# Fitting a nanobody to 5-hydroxyisourate hydrolase

How does a binder cover exposed leucines and prolines while also satisfying the arginines, histidines and aspartates around them? This site on an actinomycete 5-hydroxyisourate hydrolase poses that problem for a nanobody. All structures and binding effects here are model predictions, and experiments might disagree.

Target: MPHLTTHVLDAGSGRPAAGVGVTLRTAAGEVLATGETDADGRTGLGPDVLPRGDLELRFDTGAYHRASGTPTFHPYVVVAFSVTGTGHLHVPLLLSPFAYSTYRGS

Starting nanobody: QVQLQESGGGLVQAGGSLRLSCAASGRTFSDYDMGWFRKAPGKEREFVAAIFSDFGMPFYADSVKGRFAFSRDNAKNTVYLQMNSLKPEDTAVYYCVAKDPWSGSTEKPGPDDYWGQGTQVTVSS

Here is the predicted structure of the unmutated complex.
């Protein structure tokens, strides 16, 4: 299992959001990994060892919605989170065209 | 390993309702994506509904969306499929499935999935 996992659900359609581009970066802007959500809306990212400190997951949600012709307020979504240990991190995203929510998953 | 037991099938008139249950034993189903598939005569198994292990929002095949509702009861290690506004086209054997979150697509049967034995649903015109 990758050290970092994410899961994107499309609350607008009521289905998993497949094909969402995801980028993991340090707060300084260094790209650590990229990925794309699978048919279940899942992907795993990152090196075996994540750097301690603050990281960002960028979800290319604007491109996702544009592919279906869905207007959105959010050109992309960035979720910042802190890495303080070596355990697995799960950062899910519940996505709508004009809102989103995230939480610390397990 | 997990063992699954479906119940609640039967004969119902078109427009009627049934509630299917699937009880899990062995490991708790909290670690699995849970789903329902159905098989009608002459057709391949078809995805009906699922709920992911890490989200509480179920999702549905287009053919049943708005008519079926998937829910779970963690205290009883049981999931349910409430089927409303049933149509003759819903006639099938319904299977409960437990799927490893990282073993493949939730919408397709996989070789490592755990399946129940099935329960027959028949909708008369």
């Amino acid at each position: 299992m990758p050290h970092l996992t994410t899961h994107v659900l499309d609350a607008g359609s009521g289905r998993p959001a497949a094909g969402v581009g995801v980028t993991l970066r340090t707060a300084a802007g260094e790209v650590l990994a990229t990925g794309e959500t699978d048919a279940d809306g899942r992907t795993g990212l990152g090196p075996d060892v994540l750097p301690r400190g603050d990281l960002e997951l960028r979800f290319d949600t604007g491109a996702y919605h544009r592919a279906s012709g869905t207007p959105t307020f959010h050109p992309y979504v960035v979720v910042a989170f802190s890495v303080t240990g070596t355990g697995h991190l799960h950062v899910p995203l519940l996505l709508s065209p004009f809102a989103y929510s995230t939480y610390r998953g397990s | 390993q997990v063992q699954l037991q479906e119940s609640g099938g039967g004969l119902v008139q078109a427009g009627g309702s049934l509630r299917l249950s699937c009880a899990a034993s062995g490991r708790t189903f909290s670690d699995y994506d849970m789903g329902w598939f159905r098989k009608a005569p002459g057709k391949e198994r078809e995805f009906v509904a699922a709920i992911f292990s890490d989200f509480g929002m179920p999702f549905y095949a287009d053919s049943v969306k708005g008519r079926f509702a998937f829910s779970r009861d963690n205290a009883k290690n049981t999931v349910y499929l409430q089927m409303n506004s049933l149509k003759p086209e819903d006639t099938a054997v319904y299977y409960c499935v437990a799927k490893d979150p990282w073993s493949g697509s939730t919408e397709k049967p996989g070789p490592d999935d755990y399946w129940g034995q099935g329960t027959q649903v028949t909708v008369s015109s």

Numbering is sequential along each chain. Every replacement is in the binder, made on the best design so far, called the parent sequence.

## Serine 53 to glutamate, phenylalanine 55 to leucine

In the binder's CDR2 loop, Ser53 grazes target Arg42, while Phe55 lies against target His7, Leu9, Pro92 and Tyr103. Do these replacements affect binding at all?

Yes, they weaken predicted binding. Leu55 keeps only His7 and Leu9, suggesting that leucine is too small to span this patch.

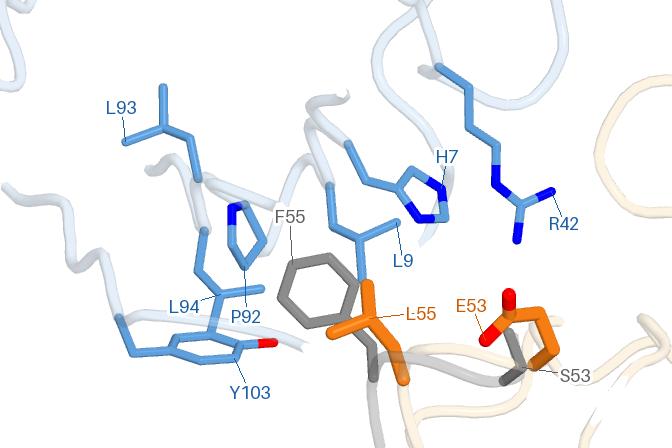
Phenylalanine 55 to leucine and serine 53 to glutamate near target His7, Leu9 and Arg42, with old side chains gray, new ones orange and target residues blue. Only one of the repeated predictions is pictured each time, with dashes for its possible hydrogen bonds; the discussion ignores those that don't recur across predictions.

## Phenylalanine 52 to lysine, serine 53 to arginine, proline 101 to threonine

Binder Phe52 covers target His7, Leu9, Pro16, Asp40 and Arg42. Ser53 brushes that arginine, and the backbone of Pro101, in CDR3, hydrogen-bonds to it. Would binding be better or worse?

Far worse, the model predicts, with no reliable placement. Two new positive charges near Arg42 may be repelled.

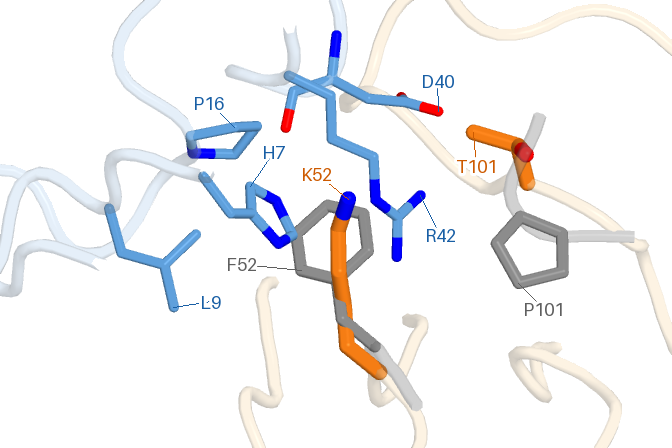
Phenylalanine 52 to lysine and proline 101 to threonine, overlaid on the parent pose near target Arg42.

## Methionine 57 to phenylalanine, proline 58 to alanine, serine 105 to glutamine

Met57 in CDR2 touches target Leu9, Ala11, Gly14 and Leu94. Binder Pro58 skims target Gly14, and binder Ser105 skims target Ala39 and Asp40. True or false: these replacements strengthen binding.

True, predicted binding improves, and all three enter the parent sequence. Phe57 meets target Leu9, Asp10, Gly14, Arg15 and Leu94, while the other two remain peripheral. The broad ring plausibly drives the gain, though it is not tested alone. Binder Asp54 meanwhile loses its bonds to target Arg42 and Tyr103.

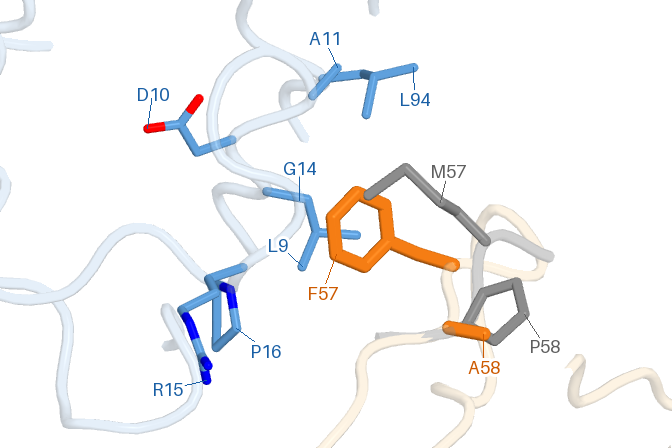
Methionine 57 to phenylalanine and proline 58 to alanine near target Leu9, Gly14 and Arg15.

## Phenylalanine 52 to methionine, aspartate 54 to glutamate, phenylalanine 55 to tyrosine

Binder Phe52 touches target His7, Leu9, Pro16 and Asp40. Its neighbor Asp54 hydrogen-bonds to target His7 and His90, and Phe55 covers the target patch around Pro92. Does binding change?

Yes, it is predicted to weaken. Tyr55 adds hydrogen bonds to the target backbone at Leu94 and Ser101, and Glu54 trades its His7 bond for one to target Tyr103. Met52, however, loses Leu9 and Pro16, which may outweigh the extra bonds.

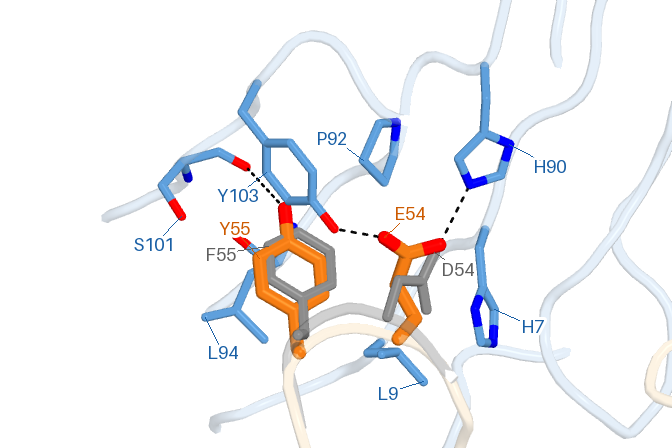
Phenylalanine 55 to tyrosine and aspartate 54 to glutamate near target His90, Leu94 and Ser101.

## Aspartate 33 to tyrosine, glycine 104 to arginine

Asp33 in CDR1 forms a salt bridge with target Arg42. Both it and binder Gly104 lie near target Asp40. Is binding better or worse afterward?

Much worse in the prediction, which finds no dependable pose. Losing the salt bridge may cost more than relieving repulsion from Asp40 gains.

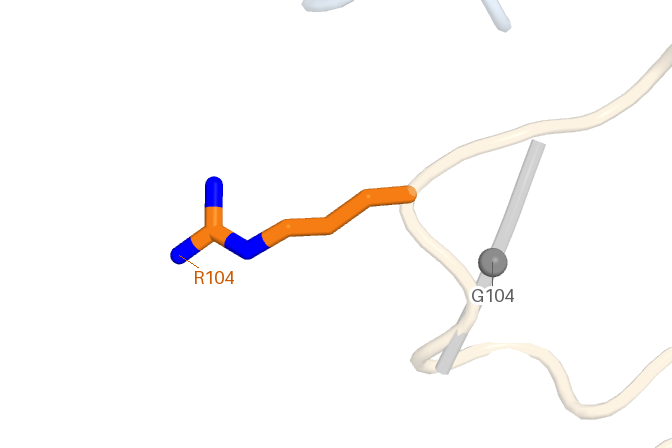
Glycine 104 to arginine, overlaid on the parent pose, with no target residue close enough to draw.

## Aspartate 54 to serine, threonine 106 to serine

Binder Asp54 hydrogen-bonds to target His7 and His90, and binder Thr106 to target Asp40. True or false: two serines strengthen binding.

True, computed binding improves, and both join the parent sequence. Those bonds persist, and binder Phe55 gains a backbone hydrogen bond to target Tyr103. Ser54 may satisfy the histidines without the cost of burying a charge, although Ser106 could also contribute.

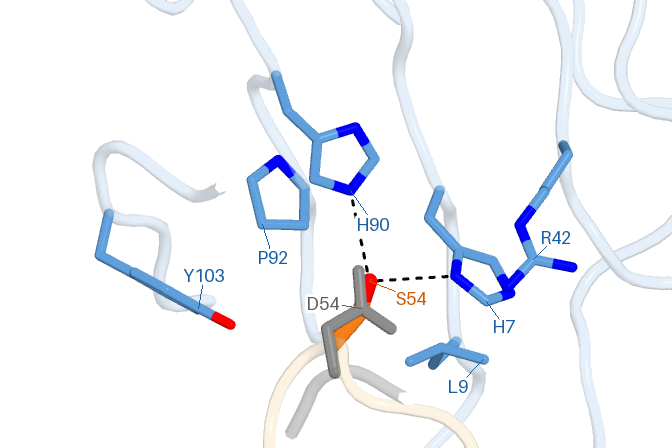
Aspartate 54 to serine near target His7, His90 and Tyr103.

## Phenylalanine 52 to arginine, proline 101 to tryptophan

Binder Phe52 rests on the target around Leu9 and Pro16, and binder Pro101 bonds through its backbone to target Arg42. Do these replacements matter?

Yes, predicted binding drops sharply, leaving the placement uncertain. Charge on a nonpolar patch or crowding by tryptophan could be responsible.

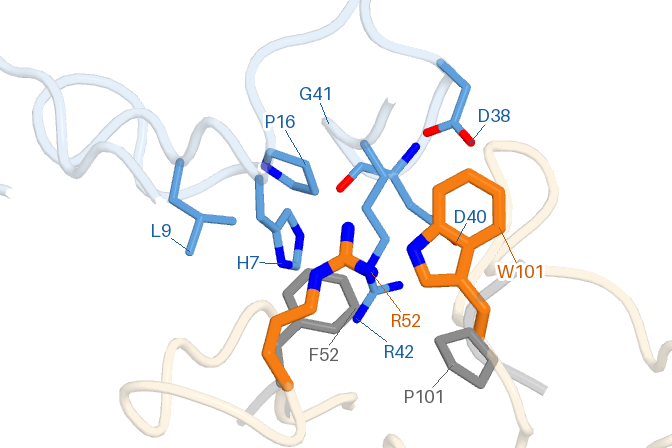
Phenylalanine 52 to arginine and proline 101 to tryptophan, overlaid on the parent pose near target Pro16 and Arg42.

## Serine 54 to aspartate, phenylalanine 57 to isoleucine

Binder Ser54 bonds to target His7 and His90, while binder Phe57 reaches from target Leu94 to Arg15. Would the nanobody bind better or worse?

Far worse, by prediction, although Asp54 regains its salt bridge with target Arg42. Ile57 keeps only target Leu9 and Leu94, so lost coverage probably contributes.

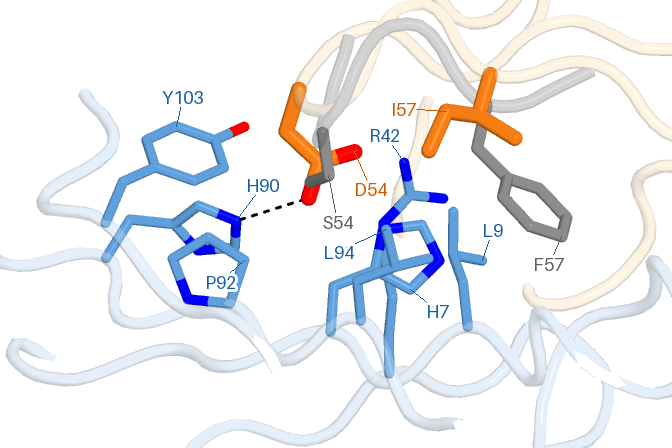
Serine 54 to aspartate and phenylalanine 57 to isoleucine near target Leu9, Arg42 and Leu94.

## Alanine 58 to glutamine, tryptophan 102 to aspartate

Binder Ala58 grazes target Gly14, and Trp102 in CDR3 lies across target Met1, Thr5, Arg42 and Thr43. True or false: this pair strengthens binding.

False; modelled binding gets much weaker. Asp102 only brushes Met1, Gln58 makes no lasting contact, the pose shifts, and binder Pro101 loses its bond to Arg42. The large indole ring likely anchors this loop.

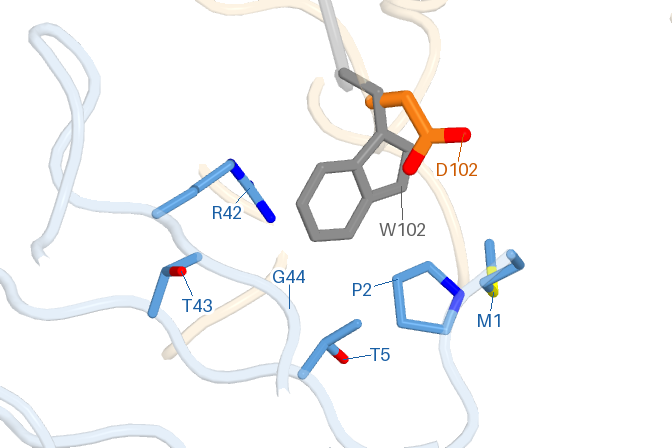
Tryptophan 102 to aspartate near target Met1, Thr5, Arg42 and Thr43.

## Phenylalanine 52 to isoleucine, phenylalanine 55 to histidine, glycine 104 to aspartate

The two binder rings cover the target around Leu9 and Pro92, while Gly104 skirts target Asp38, Ala39 and Asp40. Is there any effect on binding?

Yes, a large predicted loss, with no trustworthy pose. Reduced nonpolar contact and repulsion among aspartates are both plausible causes.

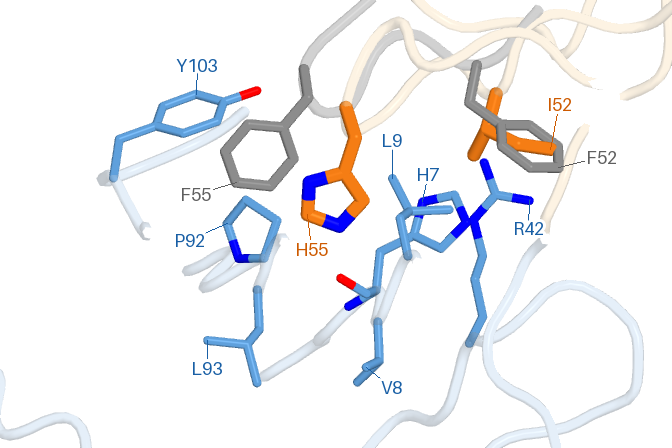
Phenylalanine 55 to histidine and phenylalanine 52 to isoleucine, overlaid on the parent pose near target Leu9 and Pro92.

## Phenylalanine 52 to valine, serine 54 to asparagine, glutamate 107 to aspartate

Binder Phe52 and Ser54 both touch target His7, and binder Glu107 forms a salt bridge with target Arg15. Should binding get better or worse?

Much worse, according to the model, which cannot settle on a complex. Valine and aspartate may be too short to reach their partners.

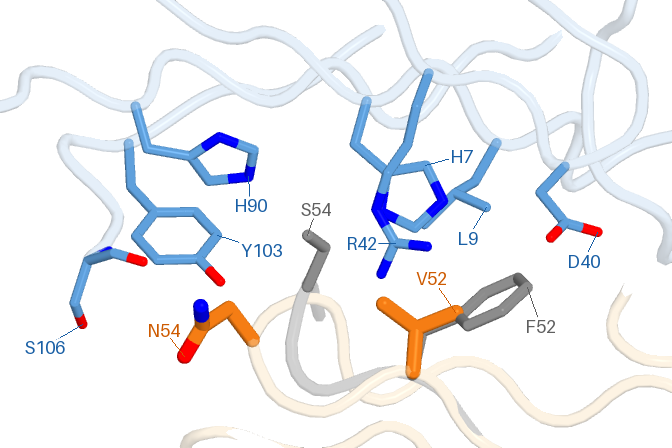
Phenylalanine 52 to valine and serine 54 to asparagine, overlaid on the parent pose near target His7 and His90.

## Serine 54 to aspartate, phenylalanine 57 to isoleucine, phenylalanine 59 to tyrosine

Binder Ser54 bonds to the target histidines, Phe57 spans target Leu94 to Arg15, and binder Phe59 rests on target Arg15 and Pro16. True or false: binding strengthens.

False; it is predicted to weaken greatly. Tyr59 keeps both contacts, but Ile57 again loses target Asp10, Gly14 and Arg15. The recurring pair at 54 and 57 is the likelier cause.

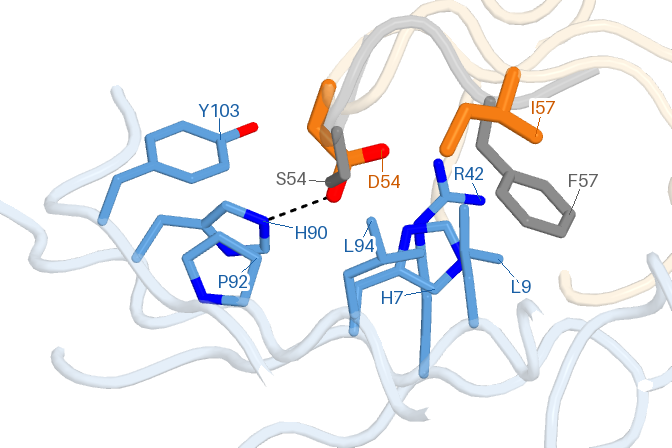
Serine 54 to aspartate and phenylalanine 57 to isoleucine near target His7, Leu9 and Leu94.

## Phenylalanine 55 to proline, phenylalanine 57 to glutamine, glutamine 105 to tyrosine

Both binder rings touch target Leu94, and binder Gln105 now makes a backbone hydrogen bond to target Asp40. Does this round alter binding?

Yes, computed binding falls steeply, and no clear pose emerges. Removing both rings probably strips away much of the hydrophobic interface.

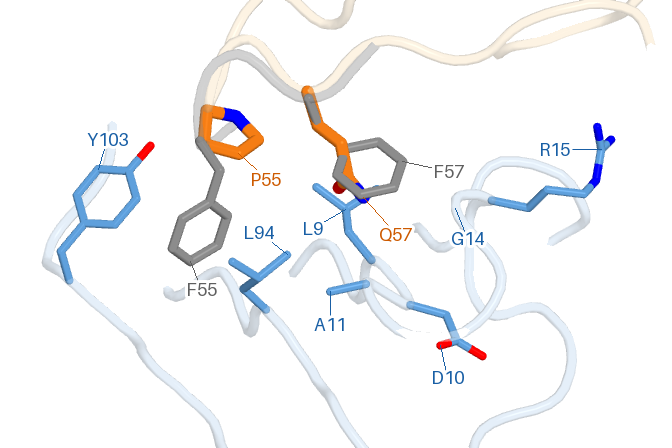
Phenylalanine 55 to proline and phenylalanine 57 to glutamine, overlaid on the parent pose near target Leu9 and Leu94.

## Phenylalanine 57 to isoleucine, tryptophan 102 to tyrosine

Binder Phe57 covers the target around Leu9 and Arg15, and binder Trp102 touches target Met1, Thr5, Arg42 and Thr43. Better or worse?

Far worse, the prediction says. Tyr102 hydrogen-bonds to target Thr5 and His90 but loses Met1 and Thr43, while Ile57 touches only the two leucines. With binder Ser54 intact, suspicion of isoleucine grows, though tyrosine may share the blame.

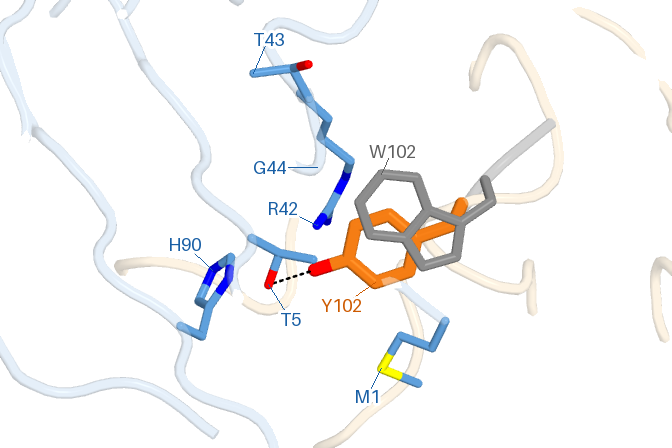
Tryptophan 102 to tyrosine near target Thr5, Arg42 and His90.

## Aspartate 33 to valine, serine 53 to valine, serine 106 to tryptophan

In the binder, Asp33 pairs with target Arg42, Ser53 grazes target Tyr103, and Ser106 hydrogen-bonds to target Asp40. True or false: these nonpolar replacements strengthen binding.

False; expected binding is far weaker, without a credible pose. The two charged target residues probably lose useful polar partners.

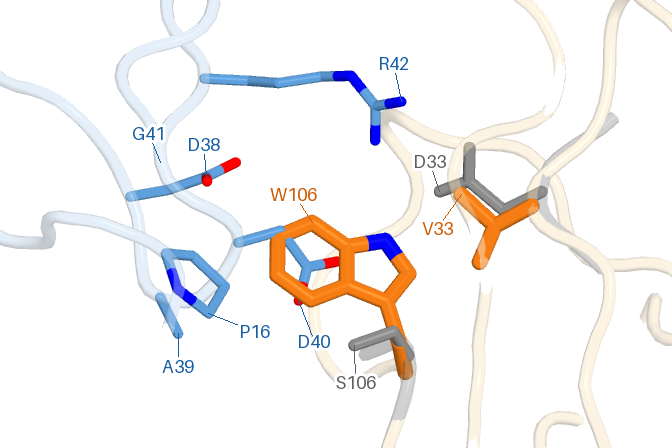
Serine 106 to tryptophan and aspartate 33 to valine, overlaid on the parent pose near target Asp40 and Arg42.

## Phenylalanine 55 to glutamine, alanine 58 to glutamine, proline 101 to arginine

In the binder, Phe55 covers target Pro92 through Leu94, Ser101 and Tyr103. Ala58 skims target Gly14, and Pro101 bonds to target Arg42. Does anything happen to binding?

Yes, it weakens greatly in the model, and the pose is unresolved. Lost ring packing or repulsion between arginines could explain this.

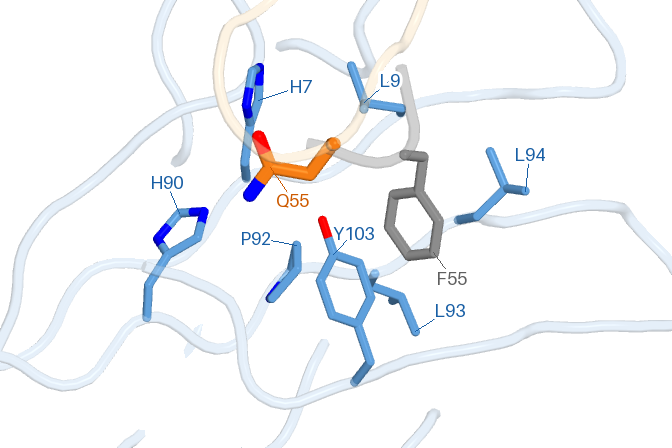
Phenylalanine 55 to glutamine, overlaid on the parent pose near target Pro92, Leu94 and Tyr103.

## What this target wants

The best design carries methionine 57 to phenylalanine, proline 58 to alanine, serine 105 to glutamine, aspartate 54 to serine and threonine 106 to serine. Its interface is confidently modelled, and its predicted binding is far better than at the start.

Final nanobody: QVQLQESGGGLVQAGGSLRLSCAASGRTFSDYDMGWFRKAPGKEREFVAAIFSSFGFAFYADSVKGRFAFSRDNAKNTVYLQMNSLKPEDTAVYYCVAKDPWSGQSEKPGPDDYWGQGTQVTVSS

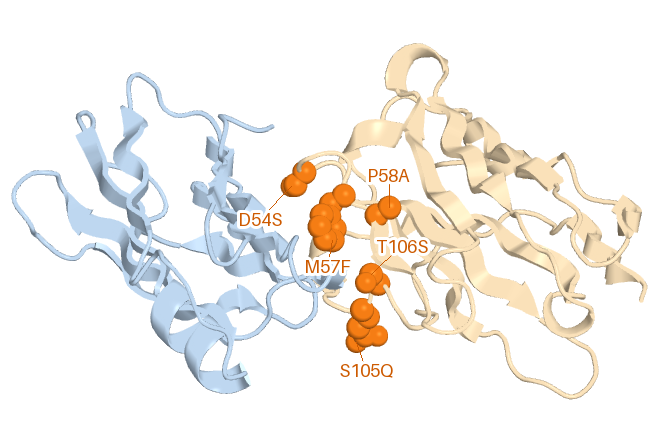
The final complex, with the target pale blue, the binder pale orange and changed side chains as orange spheres.

The predictions favor broad aromatic coverage: binder phenylalanines at 52, 55 and 57 over the target's leucines and prolines, a ring at 59, and tryptophan at 102. Around these, they favor small hydroxyl side chains at binder 54 and 106, facing the target histidines and Asp40 respectively. They also favor keeping binder Asp33 and Pro101 against target Arg42, and binder Glu107 against target Arg15.

Because every round combines replacements, these preferences are inferences. Still, the predictions argue against shrinking or charging the aromatic positions, adding positive charge near target Arg42, and trading ring packing for extra hydrogen bonds.